The target is an HD domain-containing protein from Lentibacter.

Target sequence: MSDCPYEAALLTHWVGASDSAADSAHDLAHIRRVWANCQHIAKGENAPVDLDLLHAAAIFHDLVNLPKDAPNRAEASRLSAEAAAPLARACGFPEAKIPALKHAITAHSFSANMHPKTLEAKILQDADRLDALGAIGLARMLMVSGALARPLYDSTDPLAQNRDPDDTAFVLDHFQTKLFTLADTMQTVTARQIAEERTQYMRSFLTRLQSEIPES

Starting nanobody, numbered sequentially along the chain: EVQLVESGGGVVQPGGSLRLSCAASGFFSRLNIFYWYRQAAGIERELIASITRSGKTEYVDSVKGRFTISRDNSENTMYLQMNSLRAEDTGLYYCASEYDSDFDDYDDDLIYWGQGTLVTVSS

Modelled complex:
């Protein structure tokens, strides 16, 4: 059971909103990994980090999700920040720090078009994006691809080396269209180093995968 | 790669009209939502209008009823019709779009920006 007041508040909030226990367990696992990433990045940075603020931000950063066809989709992280404030207050989070908490949550999404201005906001953005990389990122991508029933690779060019990649056509193309670009987006030196290590793991997976594909 | 190119900016008198275009090249079958942003001097970019792939729209209150966003999916082009222009509408207008990756169970979508087109409303 969680002994974190922010996690307890999140779980209570989800009971009022969530339709599925499996969805809540998956979402909680993601949020715990993001918080773990936040701690790892904070430990590697050379400046003071407000860990309590970062913890609350990590736990509450995805409270509002909007459908892909919602015209206000760019507002999702701002709406999450607005929803997070009363939950954080209920946990005793200091009122004076609420604006910084809201900034970190709002700025964590590229779609919000708000540059992270604090180290905590930079760490949260990086920590969230790291979850798309490495072994966990690979597993997440493959799980989603199974639900999409999309062909794994183009048999004539499995890694898109001689064509433009298209992840709407082939699963493995997603490495080039998104995943291999993420390390360069990191705001902190520590997160960039971790992202590069996770990217190397994914490249080694692709090298092994290609060796198991018969020549055409 | 995705490229967005705005056109149609210029100088216009108050009460006038302009039509901005945003032409998209690259993987445009995956561009989900188009946005228009406006940036006045010394101010952060402001989202002013959006349109989804299915045609759902949203506007900021200051342009509602005066501006109309539309898209032509067959031409991969988005438009902003601006009527009843006011001096406060002066600024750089940016087109932006999200790349809709089906793999984003917790991921942020990549967002692409145009270079901007200048609109000046002056007498």
């Amino acid at each position: 059971m969680s002994d974190c007041p922010y996690e307890a508040a999140l779980l209570t909030h989800w009971v009022g909103a969530s339709d599925s226990a499996a969805d809540s367990a998956h979402d909680l696992a993601h949020i715990r990994r993001v918080w773990a990433n936040c701690q790892h990045i904070a430990k590697g940075e050379n400046a003071p980090v407000d860990l309590d603020l970062l913890h609350a931000a990590a736990i509450f950063h995805d409270l509002v999700n909007l459908p892909k066809d919602a015209p206000n989709r760019a507002e999702a992280s701002r709406l999450s920040a607005e929803a997070a404030a009363p939950l954080a207050r209920a946990c005793g989070f200091p009122e004076a720090k609420i604006p910084a908490l809201k900034h970190a949550i709002t700025a964590h999404s590229f779609s919000a078009n708000m540059h992270p201005k604090t180290l905590e906001a930079k760490i949260l953005q990086d920590a969230d994006r790291l979850d798309a990389l490495g072994a966990i990122g690979l597993a997440r991508m493959l799980m989603v691809s199974g639900a999409l029933a999309r062909p794994l690779y183009d048999s004539t060019d499995p890694l898109a080396q001689n064509r433009d990649p298209d992840d709407t056509a082939f699963v493995l193309d997603h490495f080039q269209t998104k995943l291999f670009t993420l390390a360069d987006t990191m705001q902190t030196v520590t997160a960039r180093q971790i992202a590069e290590e996770r990217t190397q793991y994914m490249r080694s997976f692709l090298t092994r995968l290609q060796s198991e594909i018969p020549e055409s | 790669e995705v490229q967005l190119v705005e056109s149609g900016g210029g100088v216009v008198q108050p009460g006038g009209s302009l039509r901005l275009s945003c032409a998209a090249s690259g993987f445009f079958s995956r561009l989900n939502i188009f946005y228009w942003y406006r940036q006045a001097a010394g101010i952060e970019r402001e989202l002013i209008a959006s349109i989804t792939r299915s045609g759902k729209t949203e506007y900021v209150d200051s342009v509602k009823g005066r501006f109309t966003i539309s898209r032509d999916n067959s031409e991969n082009t988005m438009y902003l019709q601006m009527n009843s222009l006011r001096a406060e509408d002066t600024g750089l207008y940016y087109c932006a779009s999200e790349y809709d990756s089906d793999f984003d169970d917790y991921d942020d979508d990549l967002i692409y920006w145009g270079q901007g087109t200048l609109v000046t409303v002056s007498s």

Every structure and outcome here comes from a computed prediction of the interface, and none is measured.

## Variant 1: D109P

Asp109, in the binder's CDR3 loop, forms salt bridges with target Lys68 and Arg73. When introduced into this binder, D109P is predicted to improve binding, and it joins the template, the design on which further edits build. Proline only grazes the target, while binder Asp102 takes up the bridge to Lys68. The rigid ring may help by shaping the loop.

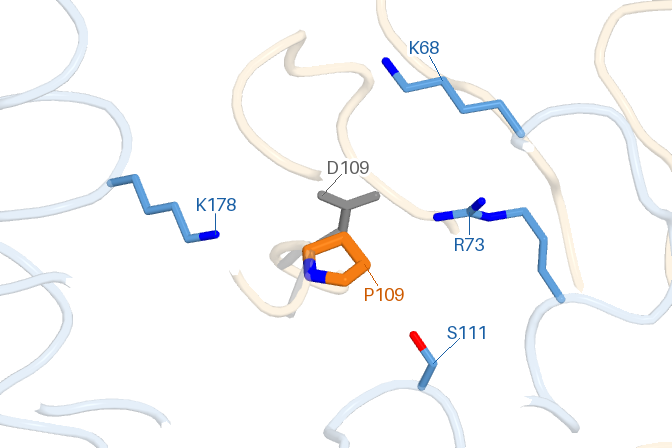
D109P, with the old side chain gray, the new one orange, and target Lys68, Arg73, Ser111 and Lys178 blue. Throughout, dashed lines are the polar contacts of just the one model drawn; only those that persist from model to model count as bonds in the text.

## Variant 2: D104Q

Binder Asp104, in CDR3, brushes target Lys68 and Lys178. D104Q leaves the modelled hold about as it was and is not kept. Glutamine just reaches target Arg73, suggesting that neither polar side chain contributes much.

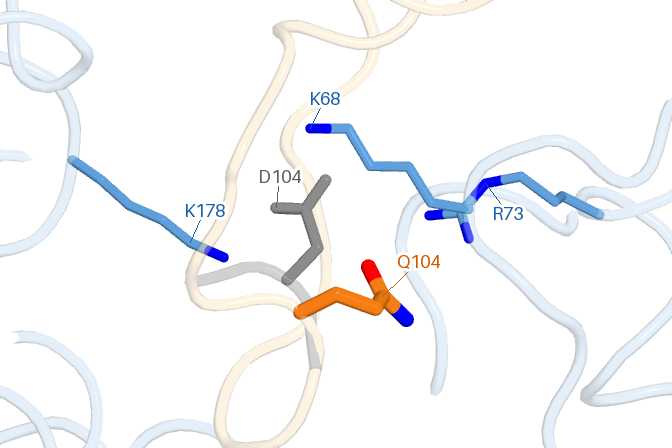
D104Q with target Lys68, Arg73 and Lys178.

## Variant 3: E58Y

Binder Glu58, in CDR2, rests against target Pro71. For the E58Y variant, predicted affinity holds steady, so the template stands. Tyrosine touches target Pro71 and Asn72, but binder Thr52 loses its hydrogen bond to target Asp69. Gains and losses may cancel.

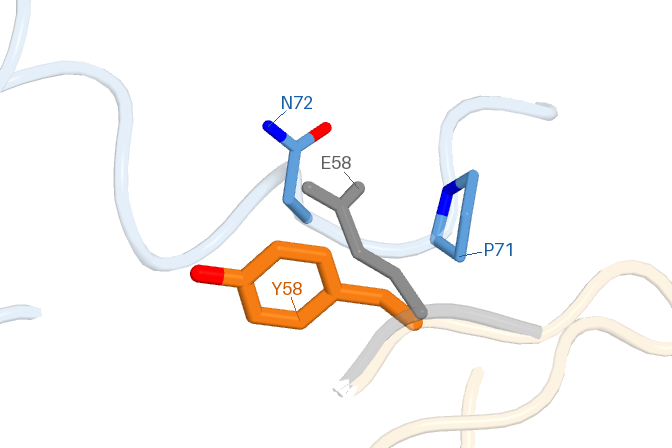
E58Y with target Pro71 and Asn72, the old binder overlaid on the new pose.

## Variant 4: Y99H

Binder Tyr99, in CDR3, hydrogen-bonds to target Asp167. Introducing Y99H improves predicted binding, and the edit is carried forward. Histidine preserves the bond and also meets target Thr177, while binder Phe103 gains contact with target Val171. The smaller polar ring probably fits more comfortably.

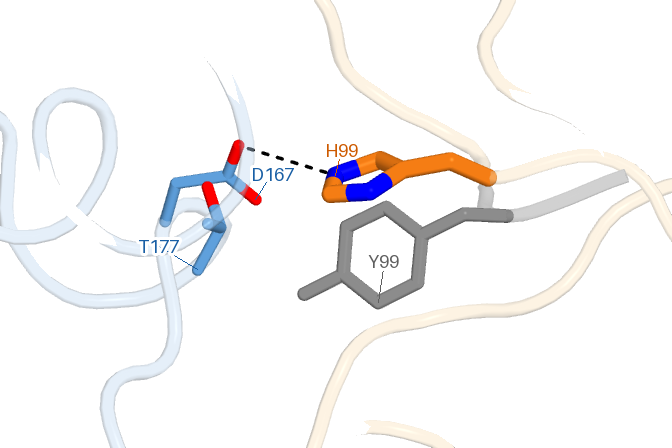
Y99H with target Asp167 and Thr177.

## Variant 5: D102W

Binder Asp102, in CDR3, lies against target Leu148 and pairs with target Arg150. D102W leaves the modelled hold far looser than the template's and is dropped. Tryptophan spreads over both residues and the target stretch from Asp167 to Val171, but cannot form a salt bridge. Binder Phe103 also loses Val171. The added surface apparently cannot repay these losses.

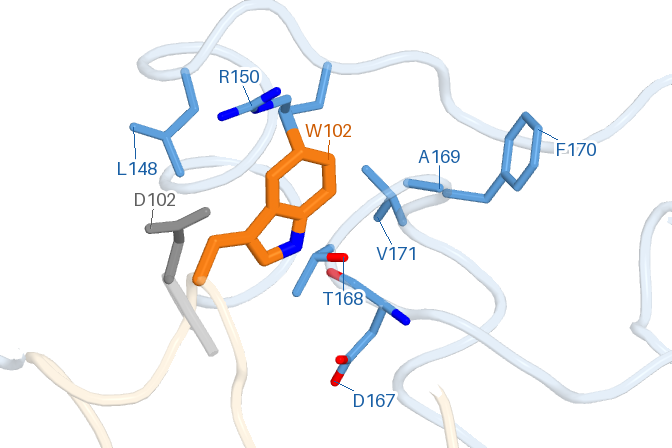
D102W with target Leu148, Arg150 and Asp167 through Val171.

## Variant 6: F28Y

Binder Phe28, in CDR1, skims target Asp164, Pro165 and Asp166. For F28Y, computed affinity is about the same, and phenylalanine stays. Tyrosine likewise makes only glancing contact, so its hydroxyl seems to find no useful partner.

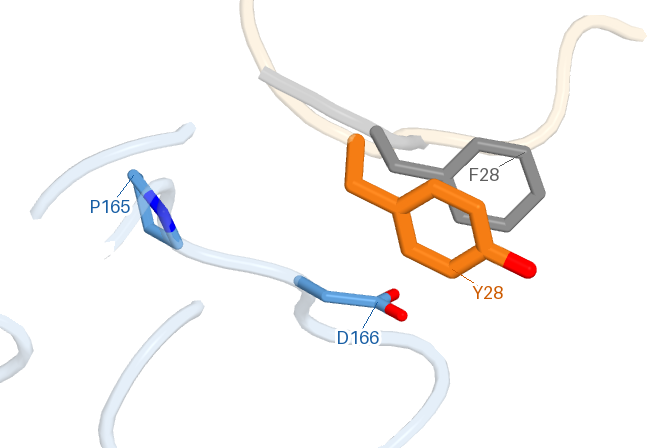
F28Y with target Pro165 and Asp166.

## Variant 7: S50I+D108N

Binder Ser50, in CDR2, hydrogen-bonds to the backbone of target Pro71. Binder Asp108, in CDR3, bonds to target Ser109 and the backbone of target Phe110. Together, the edits are predicted to impair binding severely, and neither is kept. The binder cannot be placed reliably, so its new contacts are unknown. Losing the serine hydroxyl or the aspartate charge could be responsible, as could both.

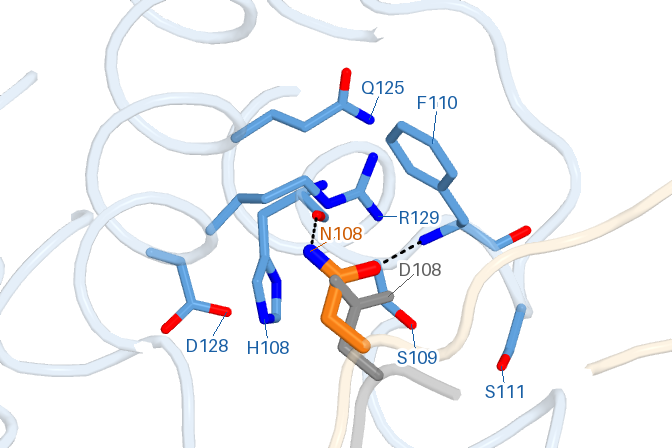
D108N with target residues including Ser109, Phe110 and Arg129.

## Variant 8: I33R

Binder Ile33, in CDR1, sits against target Pro71. I33R leaves the expected hold much looser and is discarded. No dependable arrangement of the complex emerges. Plausibly, a long, positive side chain is hard to accommodate near target Lys68 and Arg73.

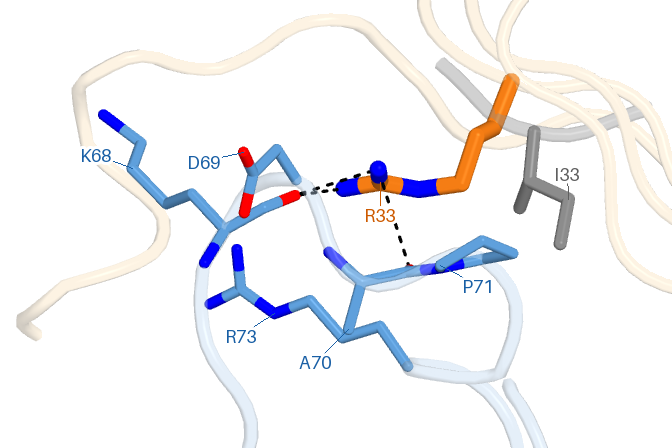
I33R with target Lys68 through Pro71 and Arg73.

## Variant 9: L110Y

Binder Leu110, in CDR3, leans on target Lys178. For the L110Y variant, predicted affinity declines, so leucine remains. Tyrosine finds no lasting contact with the target. Leucine may suit the hydrocarbon stem of the lysine better than a broad ring does.

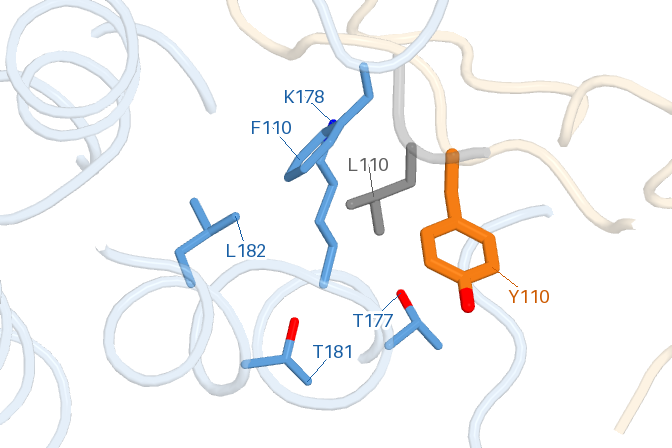
L110Y with target Phe110, Thr177, Lys178, Thr181 and Leu182.

## Variant 10: D104Y

In the current template, binder Asp104 forms a salt bridge with target Lys178. Introducing D104Y impairs modelled binding, and the edit is set aside. Tyrosine does not settle on the target, and binder Ser101 loses its hydrogen bond to target Asp167. Since neutral glutamine is tolerated in variant 2, bulk disturbing the loop is a likelier cause than lost charge alone.

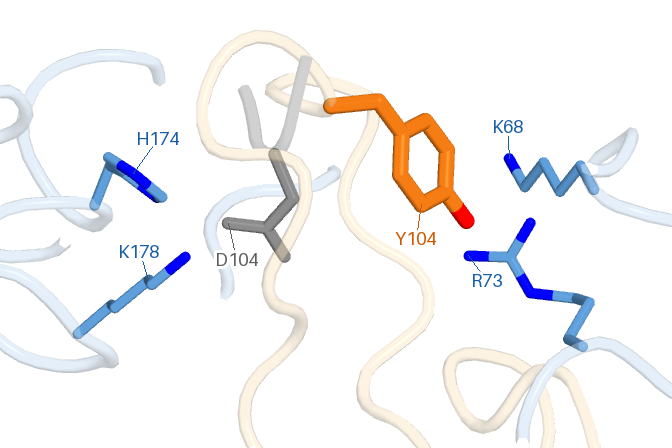
D104Y with target Lys68, Arg73, His174 and Lys178.

## Variant 11: E58M+I111A

Binder Glu58 now touches target Pro71 and Asn72, while binder Ile111, in CDR3, contacts target Phe110 and Ser111. E58M+I111A leaves the predicted hold tighter, and both edits enter the template. Methionine retains only Pro71, and alanine only Phe110. Binder Ile33 moves from target Pro71 to Arg73, and binder Leu47, in the framework, reaches target Glu75. The binder may seat itself better, though similar shifts bring no gain in variant 3. Neither edit can be credited alone.

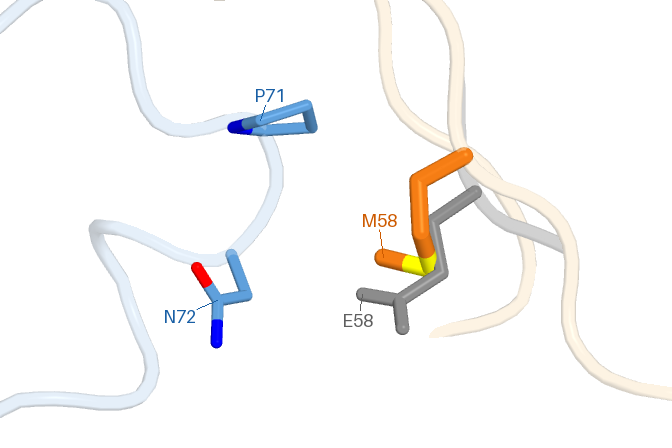
E58M with target Pro71 and Asn72.

## Variant 12: T57I+H99Y

Binder Thr57, in CDR2, grazes target Pro71. Binder His99 hydrogen-bonds to target Asp167 and touches target Thr177. For this variant, computed affinity declines sharply, and the template stands. Isoleucine remains peripheral, while tyrosine keeps Asp167 but loses Thr177. Undoing the edit from variant 4 probably contributes, although T57I may carry its own cost.

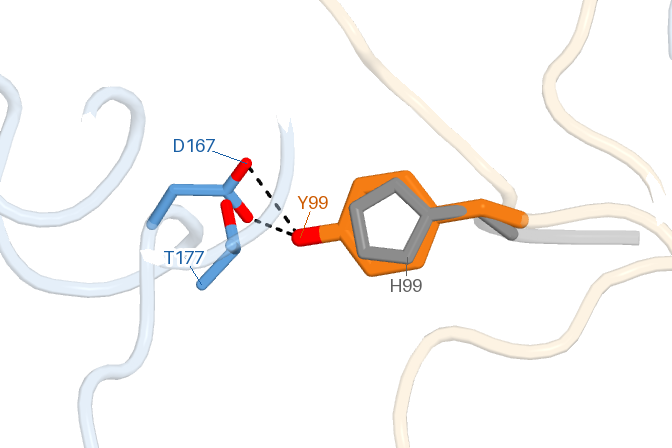
H99Y with target Asp167 and Thr177.

## Variant 13: N32E

Binder Asn32, in CDR1, hydrogen-bonds to the backbone of target Lys68. In this binder, N32E is predicted to impair binding greatly and is rejected. Glutamate loses the bond and merely brushes target Lys68 and Asp69. Its inability to donate a hydrogen bond likely matters, and Asp69 may repel it.

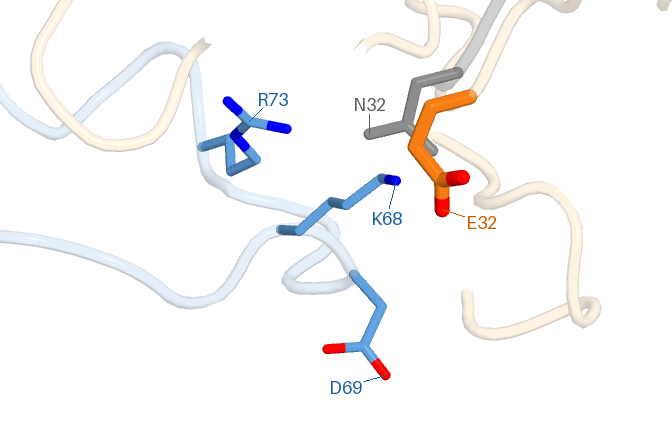
N32E with target Lys68, Asp69 and Arg73.

## Variant 14: D107E

Binder Asp107, in CDR3, forms a salt bridge with target Arg140. D107E leaves the modelled hold essentially unchanged and is not adopted. The longer acid instead pairs with target Lys178 and hydrogen-bonds to target His174, while binder Phe103 loses some packing. This looks like an even trade.

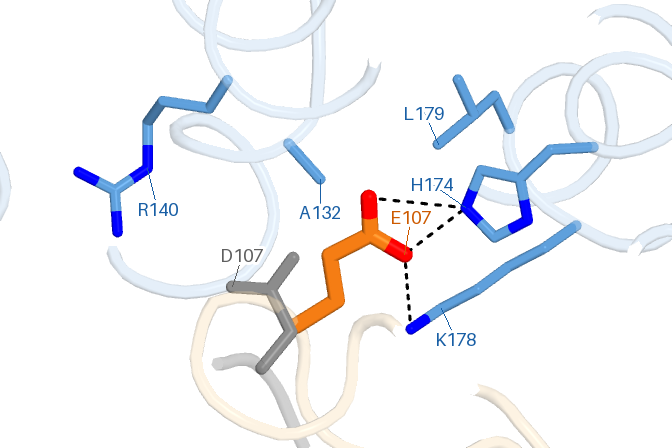
D107E with target Ala132, Arg140, His174, Lys178 and Leu179.

## Variant 15: I33W

Binder Ile33 now lies against target Arg73. For the I33W variant, predicted affinity falls steeply, so isoleucine stays. Tryptophan hydrogen-bonds to the target backbone at Lys68 and Ala70, but the binder shifts. Its Asn32 loses the bond to target Lys68, and its Glu98 loses a salt bridge to target Arg73. Taken with I33R, this suggests there is little room for a large side chain.

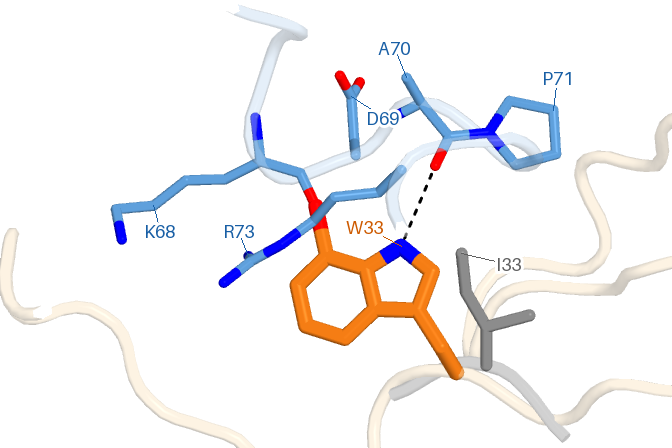
I33W with target Lys68 through Pro71 and Arg73.

## Variant 16: A111E

Binder Ala111 touches target Phe110. Introducing A111E weakens predicted binding, and alanine is retained. Glutamate contacts target Phe110 and Ser111, while binder Leu47 parts from target Glu75. Holding a negative charge against a nonpolar ring probably costs more than the added contact returns.

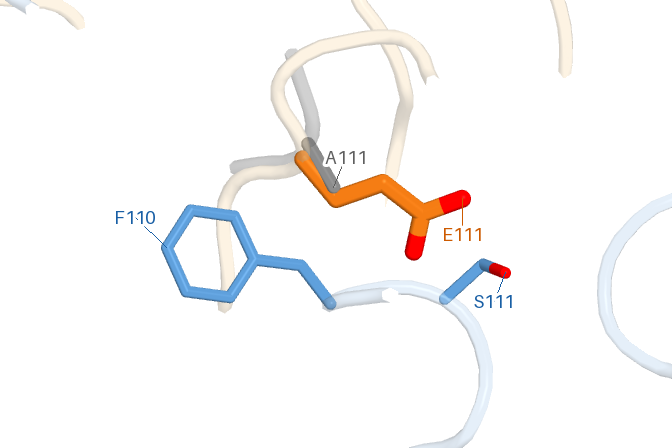
A111E with target Phe110 and Ser111.

## The resulting design

The best design overall is variant 11, which carries E58M+Y99H+D109P+I111A. It is predicted to bind far better than the starting nanobody, with moderate confidence in the modelled interface.

Final sequence: EVQLVESGGGVVQPGGSLRLSCAASGFFSRLNIFYWYRQAAGIERELIASITRSGKTMYVDSVKGRFTISRDNSENTMYLQMNSLRAEDTGLYYCASEHDSDFDDYDDPLAYWGQGTLVTVSS

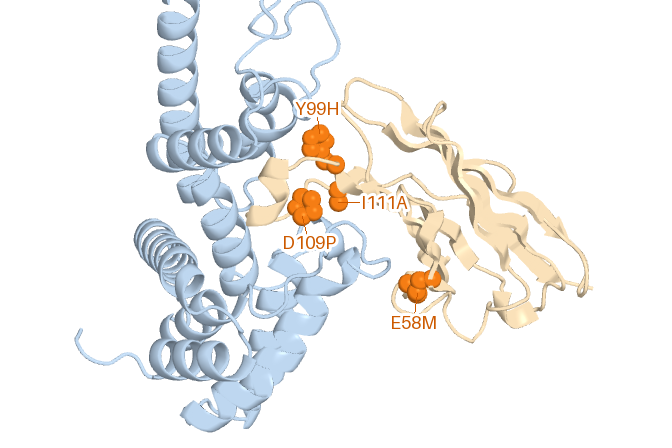
The whole final complex, with the target pale blue, the binder pale orange and the side chains changed from the start as orange spheres.

## What this target wants

Along the target stretch from Lys68 to Glu75, the predictions favor a binder with a hydrogen-bond donor at 32 and a modest hydrophobic residue at 33. Binder Ser50, Lys56 and Glu98 add polar contacts here, though none is tested alone.

In the binder's CDR3, they favor histidine at 99 beside target Asp167 and Thr177, an acid at 102 for target Lys68 and Arg150, proline at 109, and leucine at 110 against target Lys178. Binder Met58 and Ala111 are favored as a pair. In the model, binder Phe103 covers a hydrophobic patch around target Met141, Val144 and Val171, and binder Asp108 bonds to target Ser109 and Phe110, but no variant isolates their roles.

The predictions argue against large side chains at binder position 33, aromatic replacements at 102, 104 and 110, and glutamate at 32 or 111. They favor preserving the existing hydrogen bonds and charge pairs over adding bulk to touch more of the target.